The starting design is a 68-residue helical minibinder, and the model cannot place it with any certainty on its target, a transcriptional regulator from Hyphomicrobiales (possibly just one domain of it). All structures and outcomes here are computed rather than measured, so real binding may differ.

Target: MKNRTMASSRPSTARKDTGPTQRGQCSKRVSILDAAANVFCREGFSGASIDEIAIEACVSRQTIYNHYREKETLFVAVIEDVMERANAALFSTLSTFPDKPDNLQRDLSEFAIRLTTNCICNQDGKFLRRLVQTEGERYPHLFEGWRQQGPCKISTTLGALFAKLSHRGALRIDDFDLAARQFLALVNADLQMIYLFGGKPTEDELKSAADNAVDTFLRAYGPRERENSAPPAPILVAVS

Starting binder: MEYFLSIEDLKILFEMVYKAPPEKRKSVAKILKALFQDIQEFFKDEEDKRIVKELIEELEEVIREEEN

Co-folded model of the target and the binder:
């Protein structure tokens, strides 16, 4: 995260020209990367201009060029900055995974809500998805890191956590990586249309999506009747 | 309070390579190698670091298996 000190000691009383909000308020302004992210999200890569970013960041165009040389380099830096925050949110969220659940369905549903809220449907996730959709074909190499560190990292780590539950008998999974990808697909199934049209899921929509996803997931991967030993024919003769 | 995958968890995951269908074993090993490489820096104990390194090396051997 870059934060450039914008403090200026220059408001002269004699000549107060006010392009002012740009200069007189620099100490309260966003970094170059945050400003660029906002502009890229709003205008796309092709529509964004360095001048527009400079205005929003309250720096000169030259200051931006001193750090990034060109718009493409700045775009990559924005993607990397957003990915770093997304990875931190992912790590924090995955640390709350219920590896010893009191109620498997409830605890997984609550975890699914945290995962979608913090890692999938948050601003950083929406930003990255939009950019991949609009720029990924033209600039696929700029997004390979995102694929490695975003969806793949979530899927791989979630698979490891599900394998841990499977080892303890709470789930029954043969292919933990596949199960993780399926879980993520189920969680997103009800939500993706909401954010595709610019909406934000309500708390009830998040809960409903999580509950539906976990219900389906546990029907596929939850514990089953004991293998073998035979399902009891009804024990109509006395047994304790 | 701890990193959420312990050394014991990594050992369990490693064992699951061999529970995968044989034709998927290399693919699973590649996934686990990438995961263990990503998280090895979070293990501070020197013995734990050595164990993670050994598990990564064993995964590399699974990936390199060849026909004779």
């Amino acid at each position: 995260m870059k934060n450039r000190t914008m403090a200026s000691s220059r408001p002269s009383t004699a000549r107060k020209d006010t392009g002012p909000t740009q200069r007189g308020q620099c100490s309260k302004r966003v970094s170059i990367l945050d400003a660029a992210a906002n502009v890229f999200c709003r205008e796309g890569f092709s529509g964004a201009s360095i001048d527009e970013i400079a205005i929003e960041a309250c720096v000169s165009r030259q200051t931006i060029y001193n750090h990034y040389r060109e718009k493409e380099t700045l775009f990559v830096a924005v993607i990397e900055d957003v990915m770093e925050r997304a990875n931190a949110a992912l790590f924090s969220t995955l640390s709350t995974f219920p590896d010893k659940p009191d109620n498997l369905q409830r605890d997984l549903s609550e975890f699914a809500i945290r995962l979608t809220t913090n890692c999938i449907c948050n601003q950083d996730g929406k930003f990255l998805r939009r950019l991949v959709q609009t720029e990924g074909e033209r600039y696929p190499h700029l997004f390979e890191g995102w694929r490695q560190q975003g969806p793949c990292k979530i899927s791989t780590t979630l698979g490891a956590l599900f394998a841990k539950l499977s080892h303890r008998g709470a789930l029954r999974i043969d292919d933990f990586d596949l199960a993780a990808r399926q879980f993520l697909a189920l969680v997103n199934a009800d939500l993706q249309m909401i954010y595709l049209f610019g909406g934000k899921p309500t708390e009830d929509e998040l809960k409903s999506a999580a509950d539906n996803a976990v219900d389906t997931f546990l029907r596929a991967y939850g514990p089953r009747e004991r293998e073998n030993s035979a399902p009891p024919a009804p024990i109509l003769v006395a047994v304790s | 309070m701890e990193y959420f995958l312990s050394i014991e968890d990594l050992k369990i995951l490693f064992e699951m390579v061999y529970k995968a269908p044989p034709e998927k074993r290399k693919s699973v090993a590649k996934i686990l190698k990438a995961l263990f490489q990503d998280i090895q820096e979070f293990f501070k104990d020197e013995e734990d670091k050595r164990i993670v390194k050994e598990l990564i090396e064993e995964l590399e051997e699974v990936i390199r298996e060849e026909e004779n």

Each mutant of the binder is compared with the parent sequence, the best design up to that point.

## Mutant 1

Modeling suggests that with K24R, V28R and L35F, all in helix 2, the binder keeps about the same affinity. Arg24 pairs with target Asp175 but sits near target Arg181, a like charge. Arg28 bonds to the target's Asp177 and Asp174 backbone, while Phe35 rests on target Thr156 and Thr157. These plausible contacts bring no clear gain, so the parent stays.

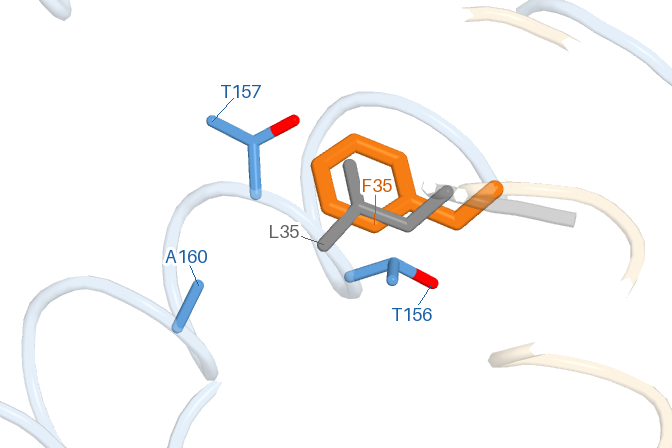
L35F beside target Thr156, Thr157 and Ala160, with the old side chain gray, the new one orange and target residues blue. Throughout, dashed lines are the polar contacts of just the one model drawn; a bond that most other predictions lack is treated as absent in the text.

## Mutant 2

For L13W and M16V in helix 1 and F42M in helix 2, predicted binding moves downward. The binder still has no reliable placement, so contacts cannot explain the drop.

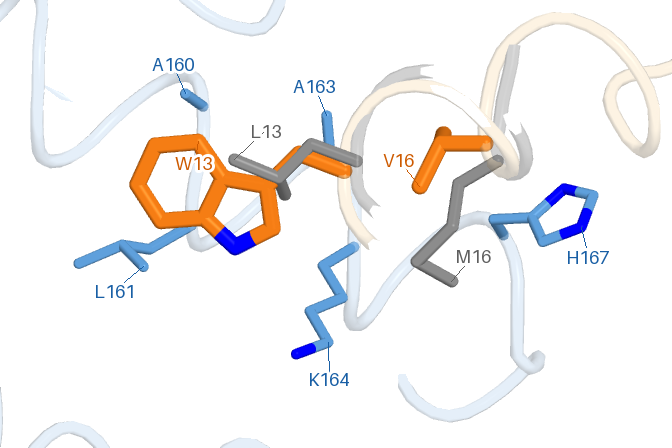
L13W and M16V near target Ala160, Ala163 and Lys164, with the old binder laid onto the new pose.

## Mutant 3

F4W, L13Y and I31Y come next, and are predicted to bind more loosely than the parent sequence. Larger aromatic side chains in the opening loop and first two helices leave the pose unresolved.

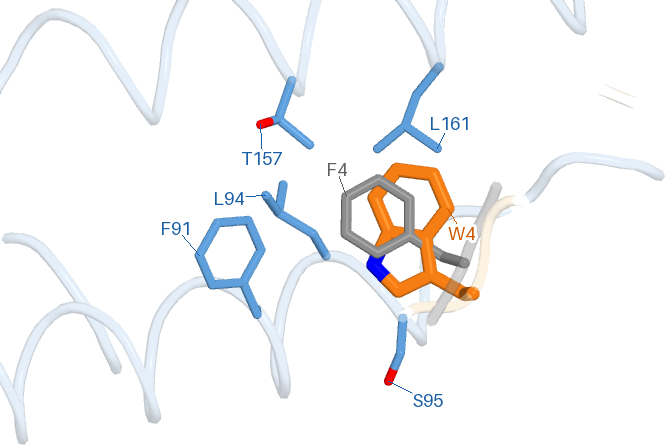
F4W near target Phe91, Leu94 and Leu161, with the old binder laid onto the new pose.

## Mutant 4

Our model estimates that Y3Q, I12A and L32V diminish binding. They shrink side chains in the opening loop, helix 1 and helix 2, but without a trustworthy pose the cause is unclear.

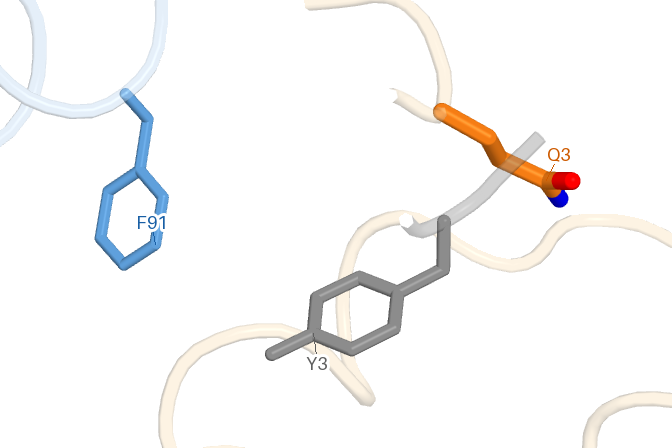
Y3Q beside target Phe91.

## Mutant 5

With F4I in the loop and L35F and F42H in helix 2, modeling suggests roughly unchanged affinity. Placement remains uncertain, and the starting design is still the parent.

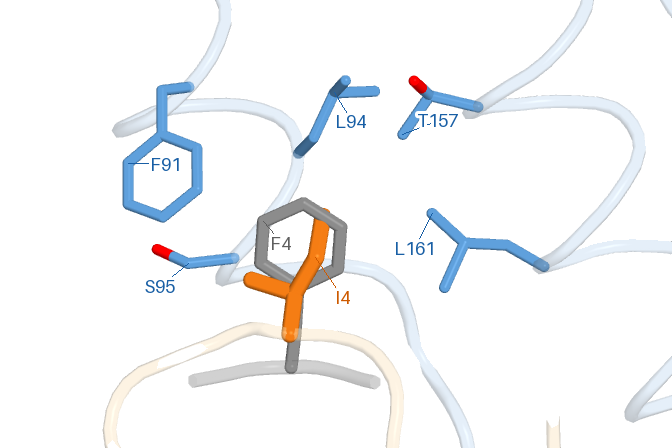
F4I near target Phe91, Leu94 and Leu161.

## Mutant 6

For L13A, I31R and F42I, predicted binding moves sharply upward. The binder now has a defined pose. In helix 1, little Ala13 fits against target Ala160. In helix 2, Arg31 lies along target Cys152 and forms a salt bridge with target Asp177, despite the target's nearby Arg181. Ile42 makes no lasting contact.

A small side chain may let the helices approach, while arginine supplies a charge that isoleucine lacks, though neither effect is isolated. All three mutations enter the parent sequence.

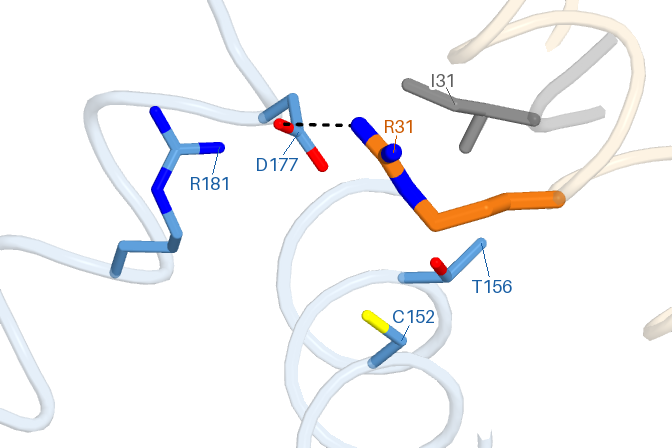
I31R among target Cys152, Thr156, Asp177 and Arg181.

## Mutant 7

V28R, R31L and L32F, all in helix 2, are expected to make binding far looser. In the parent, Val28 and Arg31 both meet target Asp177, and Leu32 grazes target Thr156. The mutant has no dependable pose, so an arginine at 28 apparently cannot replace the one at 31 in this combination.

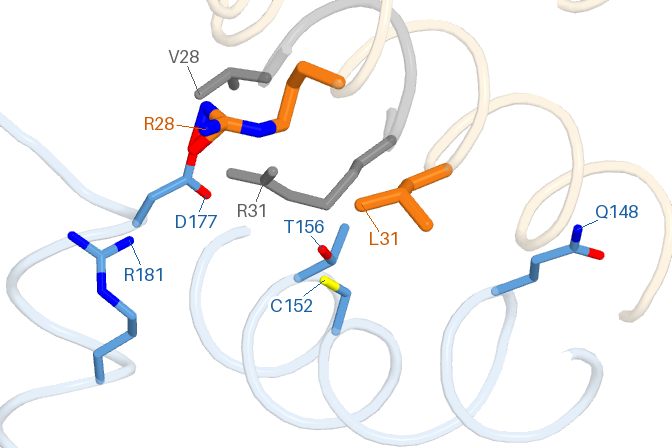
R31L and V28R near target Cys152, Asp177 and Arg181.

## Mutant 8

Our model estimates that F4I, R31L and D38I greatly diminish binding. The parent's Phe4 nestles against target Leu94, Ser95, Thr157 and Leu161, and its Asp38, in helix 2, pairs with target Lys153. Removing that ring and the salt bridges from positions 31 and 38 may be why the pose becomes uncertain.

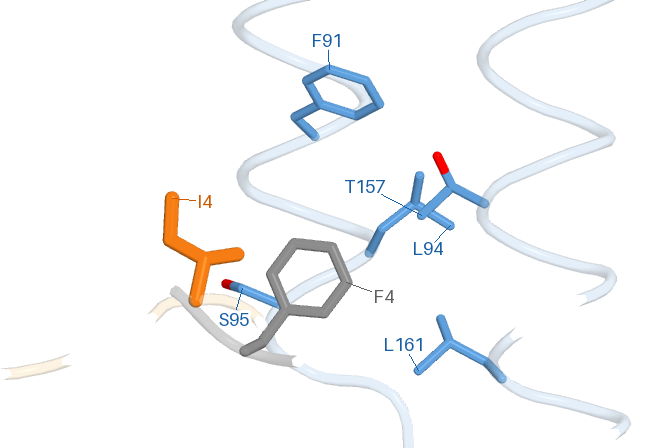
F4I near target Leu94, Ser95 and Leu161, with the mutant laid onto the parent's pose.

## Mutant 9

Modeling suggests that with A13L, K19Q and R31L, the binder loses much of its affinity. It adopts a different pose, though Leu13 still touches target Ala160. In helix 1, Gln19 gives up the lysine's contacts with target Asp174 and Phe176. Leu31 leans on target Asp177 but cannot pair with its charge, a plausible part of the loss.

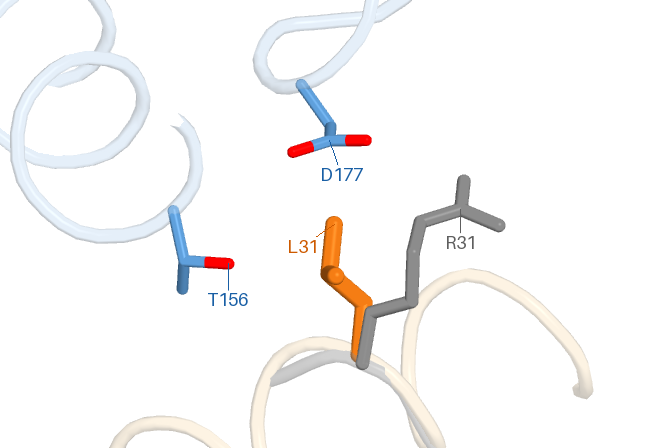
R31L beside target Thr156 and Asp177, with the old binder laid onto the new pose.

## Mutant 10

For D9I, A20K and R31Y, predicted binding heads steeply downward. In the parent, Asp9 in helix 1 forms a salt bridge with target Lys164, and Ala20 in the following loop brushes target Asp174. Neither Ile9 nor Tyr31 can keep the old charge pairs, which may explain why the binder no longer finds a clear seat.

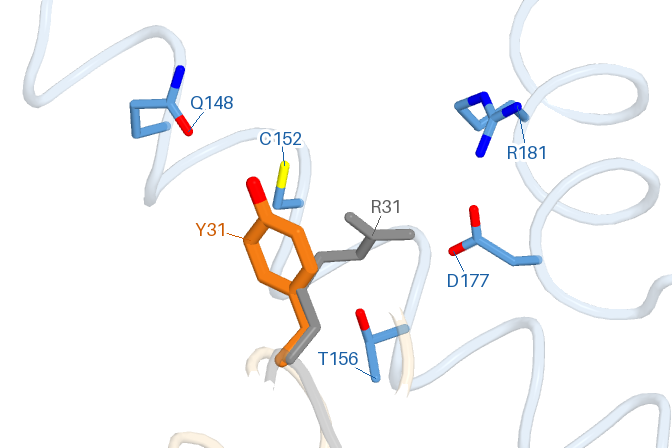
R31Y near target Cys152, Asp177 and Arg181, with the mutant laid onto the parent's pose.

## Mutant 11

I7V, K24R and I42R are predicted to bind more tightly than the parent sequence. Lys24 paired only with target Asp175, whereas arginine's broader charged tip reaches target Asp177 too, still close to target Arg181. Arg42 now lies against target Phe91, perhaps thanks to its length. Position 7, in helix 1, stays off the interface, and the unchanged Met16 gains a contact with target Asp177.

Either arginine could contribute, and all three mutations are carried forward.

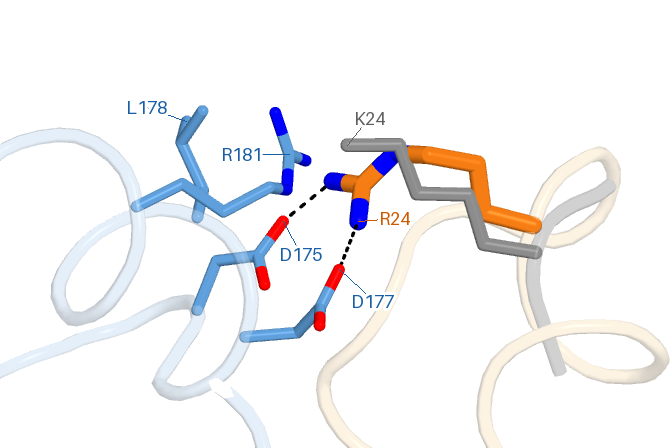
K24R with target Asp175, Asp177, Leu178 and Arg181.

## Mutant 12

Our model estimates that V28R, L32F and L35F weaken binding severely. Locally, each adds something: Arg28 pairs with target Asp175, Phe32 reaches target Phe176, and Phe35 spreads from target Thr156 onto Thr157 and Ala160. But in helix 1, Glu15 loses target Phe176, and Met16 loses target Thr156 and Gly159.

Extra bulk on helix 2 may pry its neighbor away. V28R and L35F carried no evident cost in mutant 1, but that parent had no settled fit to disturb.

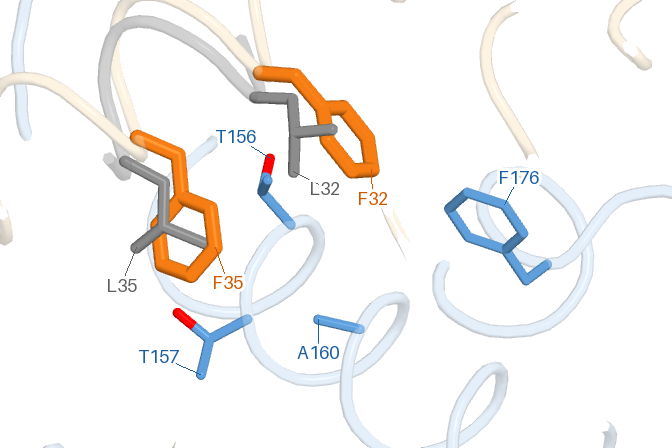
L35F and L32F against target Thr156, Thr157, Ala160 and Phe176.

## Mutant 13

With F4I, D38I and E57A, modeling suggests a large loss of affinity. Ile4 gains a backbone hydrogen bond to target Lys164 but loses the ring's contacts with target Phe91 and Thr157. Ile38 touches target Phe91 and Lys153 without the old salt bridge. Position 57, in helix 3, has no steady contact either way.

The pose shifts, bringing Leu5 onto target Ala160. The new contacts seem a poor trade for the ring and charge pair, even with Arg31 retained.

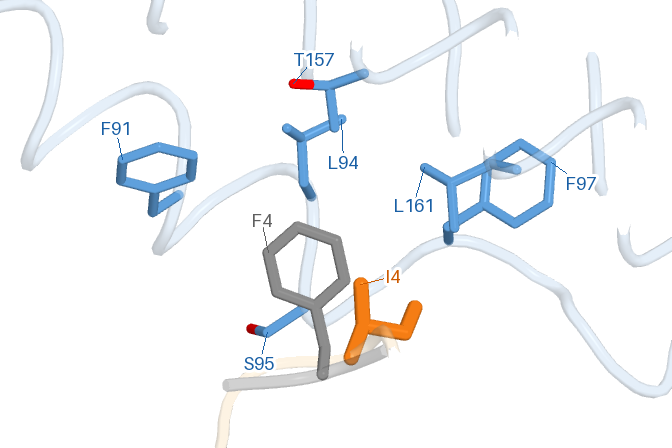
F4I among target Phe91, Leu94, Ser95, Thr157 and Leu161.

## Mutant 14

For A13L, S27R and R31L, predicted binding falls a long way. Ser27, in helix 2, had no stable partner, and Arg27 now takes up a salt bridge to target Asp177, near target Arg181. Leu31 merely touches that aspartate, and Leu13 stays on target Ala160.

As the binder shifts, Met16 trades target Thr156 for Ala163 and Leu32 gains target Phe176, while Ile12 and Glu15 lose target Ala163 and Phe176, respectively. Relocating the charge does not rescue this combination.

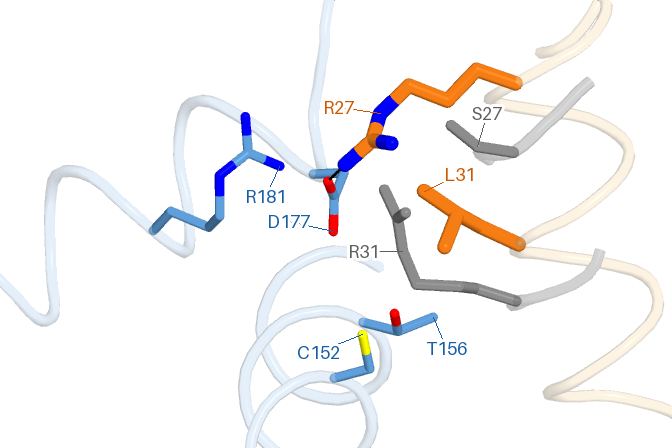
R31L and S27R near target Cys152, Asp177 and Arg181.

## Mutant 15

A13L, L32F and L35F are expected to bind far more loosely than the parent sequence. They enlarge side chains facing target Ala160 and Thr156, and the model can no longer place the binder reliably. Crowding is a reasonable guess, though there are no new contacts to confirm it.

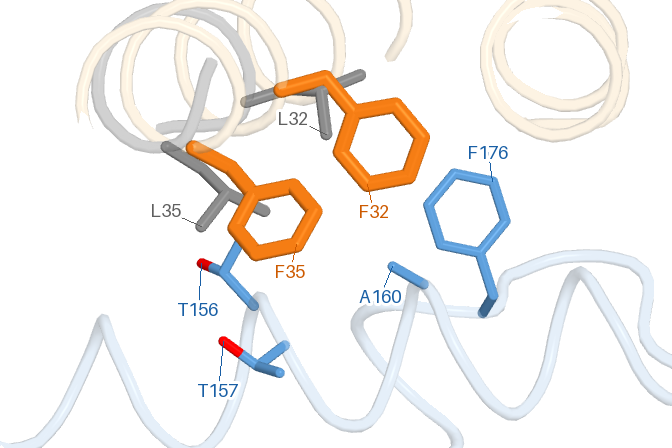
L35F and L32F near target Thr156, Thr157, Ala160 and Phe176.

## What this target wants

The best design is mutant 11, predicted to bind far better than the start, with a confidently modeled interface. It carries I7V, L13A, K24R, I31R and F42R.

Final binder: MEYFLSVEDLKIAFEMVYKAPPERRKSVAKRLKALFQDIQERFKDEEDKRIVKELIEELEEVIREEEN

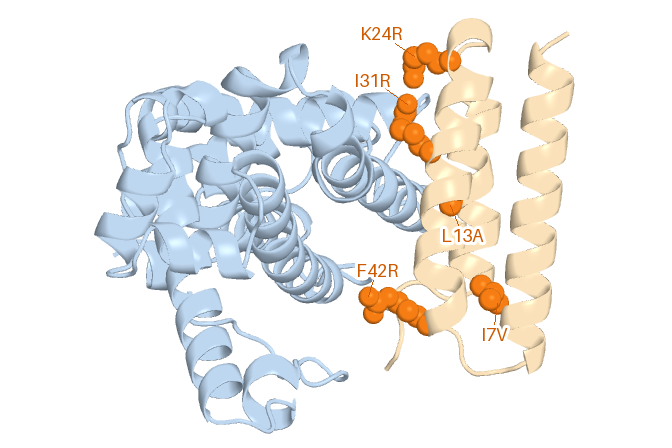
The final complex, with the target pale blue, the binder pale orange and side chains that differ from the start as orange spheres.

The predictions favor a close-fitting, nonpolar center. The binder's Phe4 covers the patch around target Phe91, Leu94 and Leu161, flanked by binder Tyr3 and Leu5. Small Ala13 meets target Ala160, flexible Met16 stretches between target Thr156 and Phe176, and modest Val28 and Leu35 fill in from helix 2.

Around that center, they favor complementary charges: arginines at 24 and 31 for the acidic patch of target Asp175 and Asp177, and aspartates at 9 and 38 for target Lys164 and Lys153. A long side chain at 42 adds contact with target Phe91.

They disfavor combinations that remove Arg31, trade Phe4 and Asp38 for isoleucines, or add bulk at 13, 28, 32 and 35 once the binder is seated. Because the mutations came in groups, each positional preference is an inference. Across these models, a new contact is worth little if it unsettles the rest of the interface.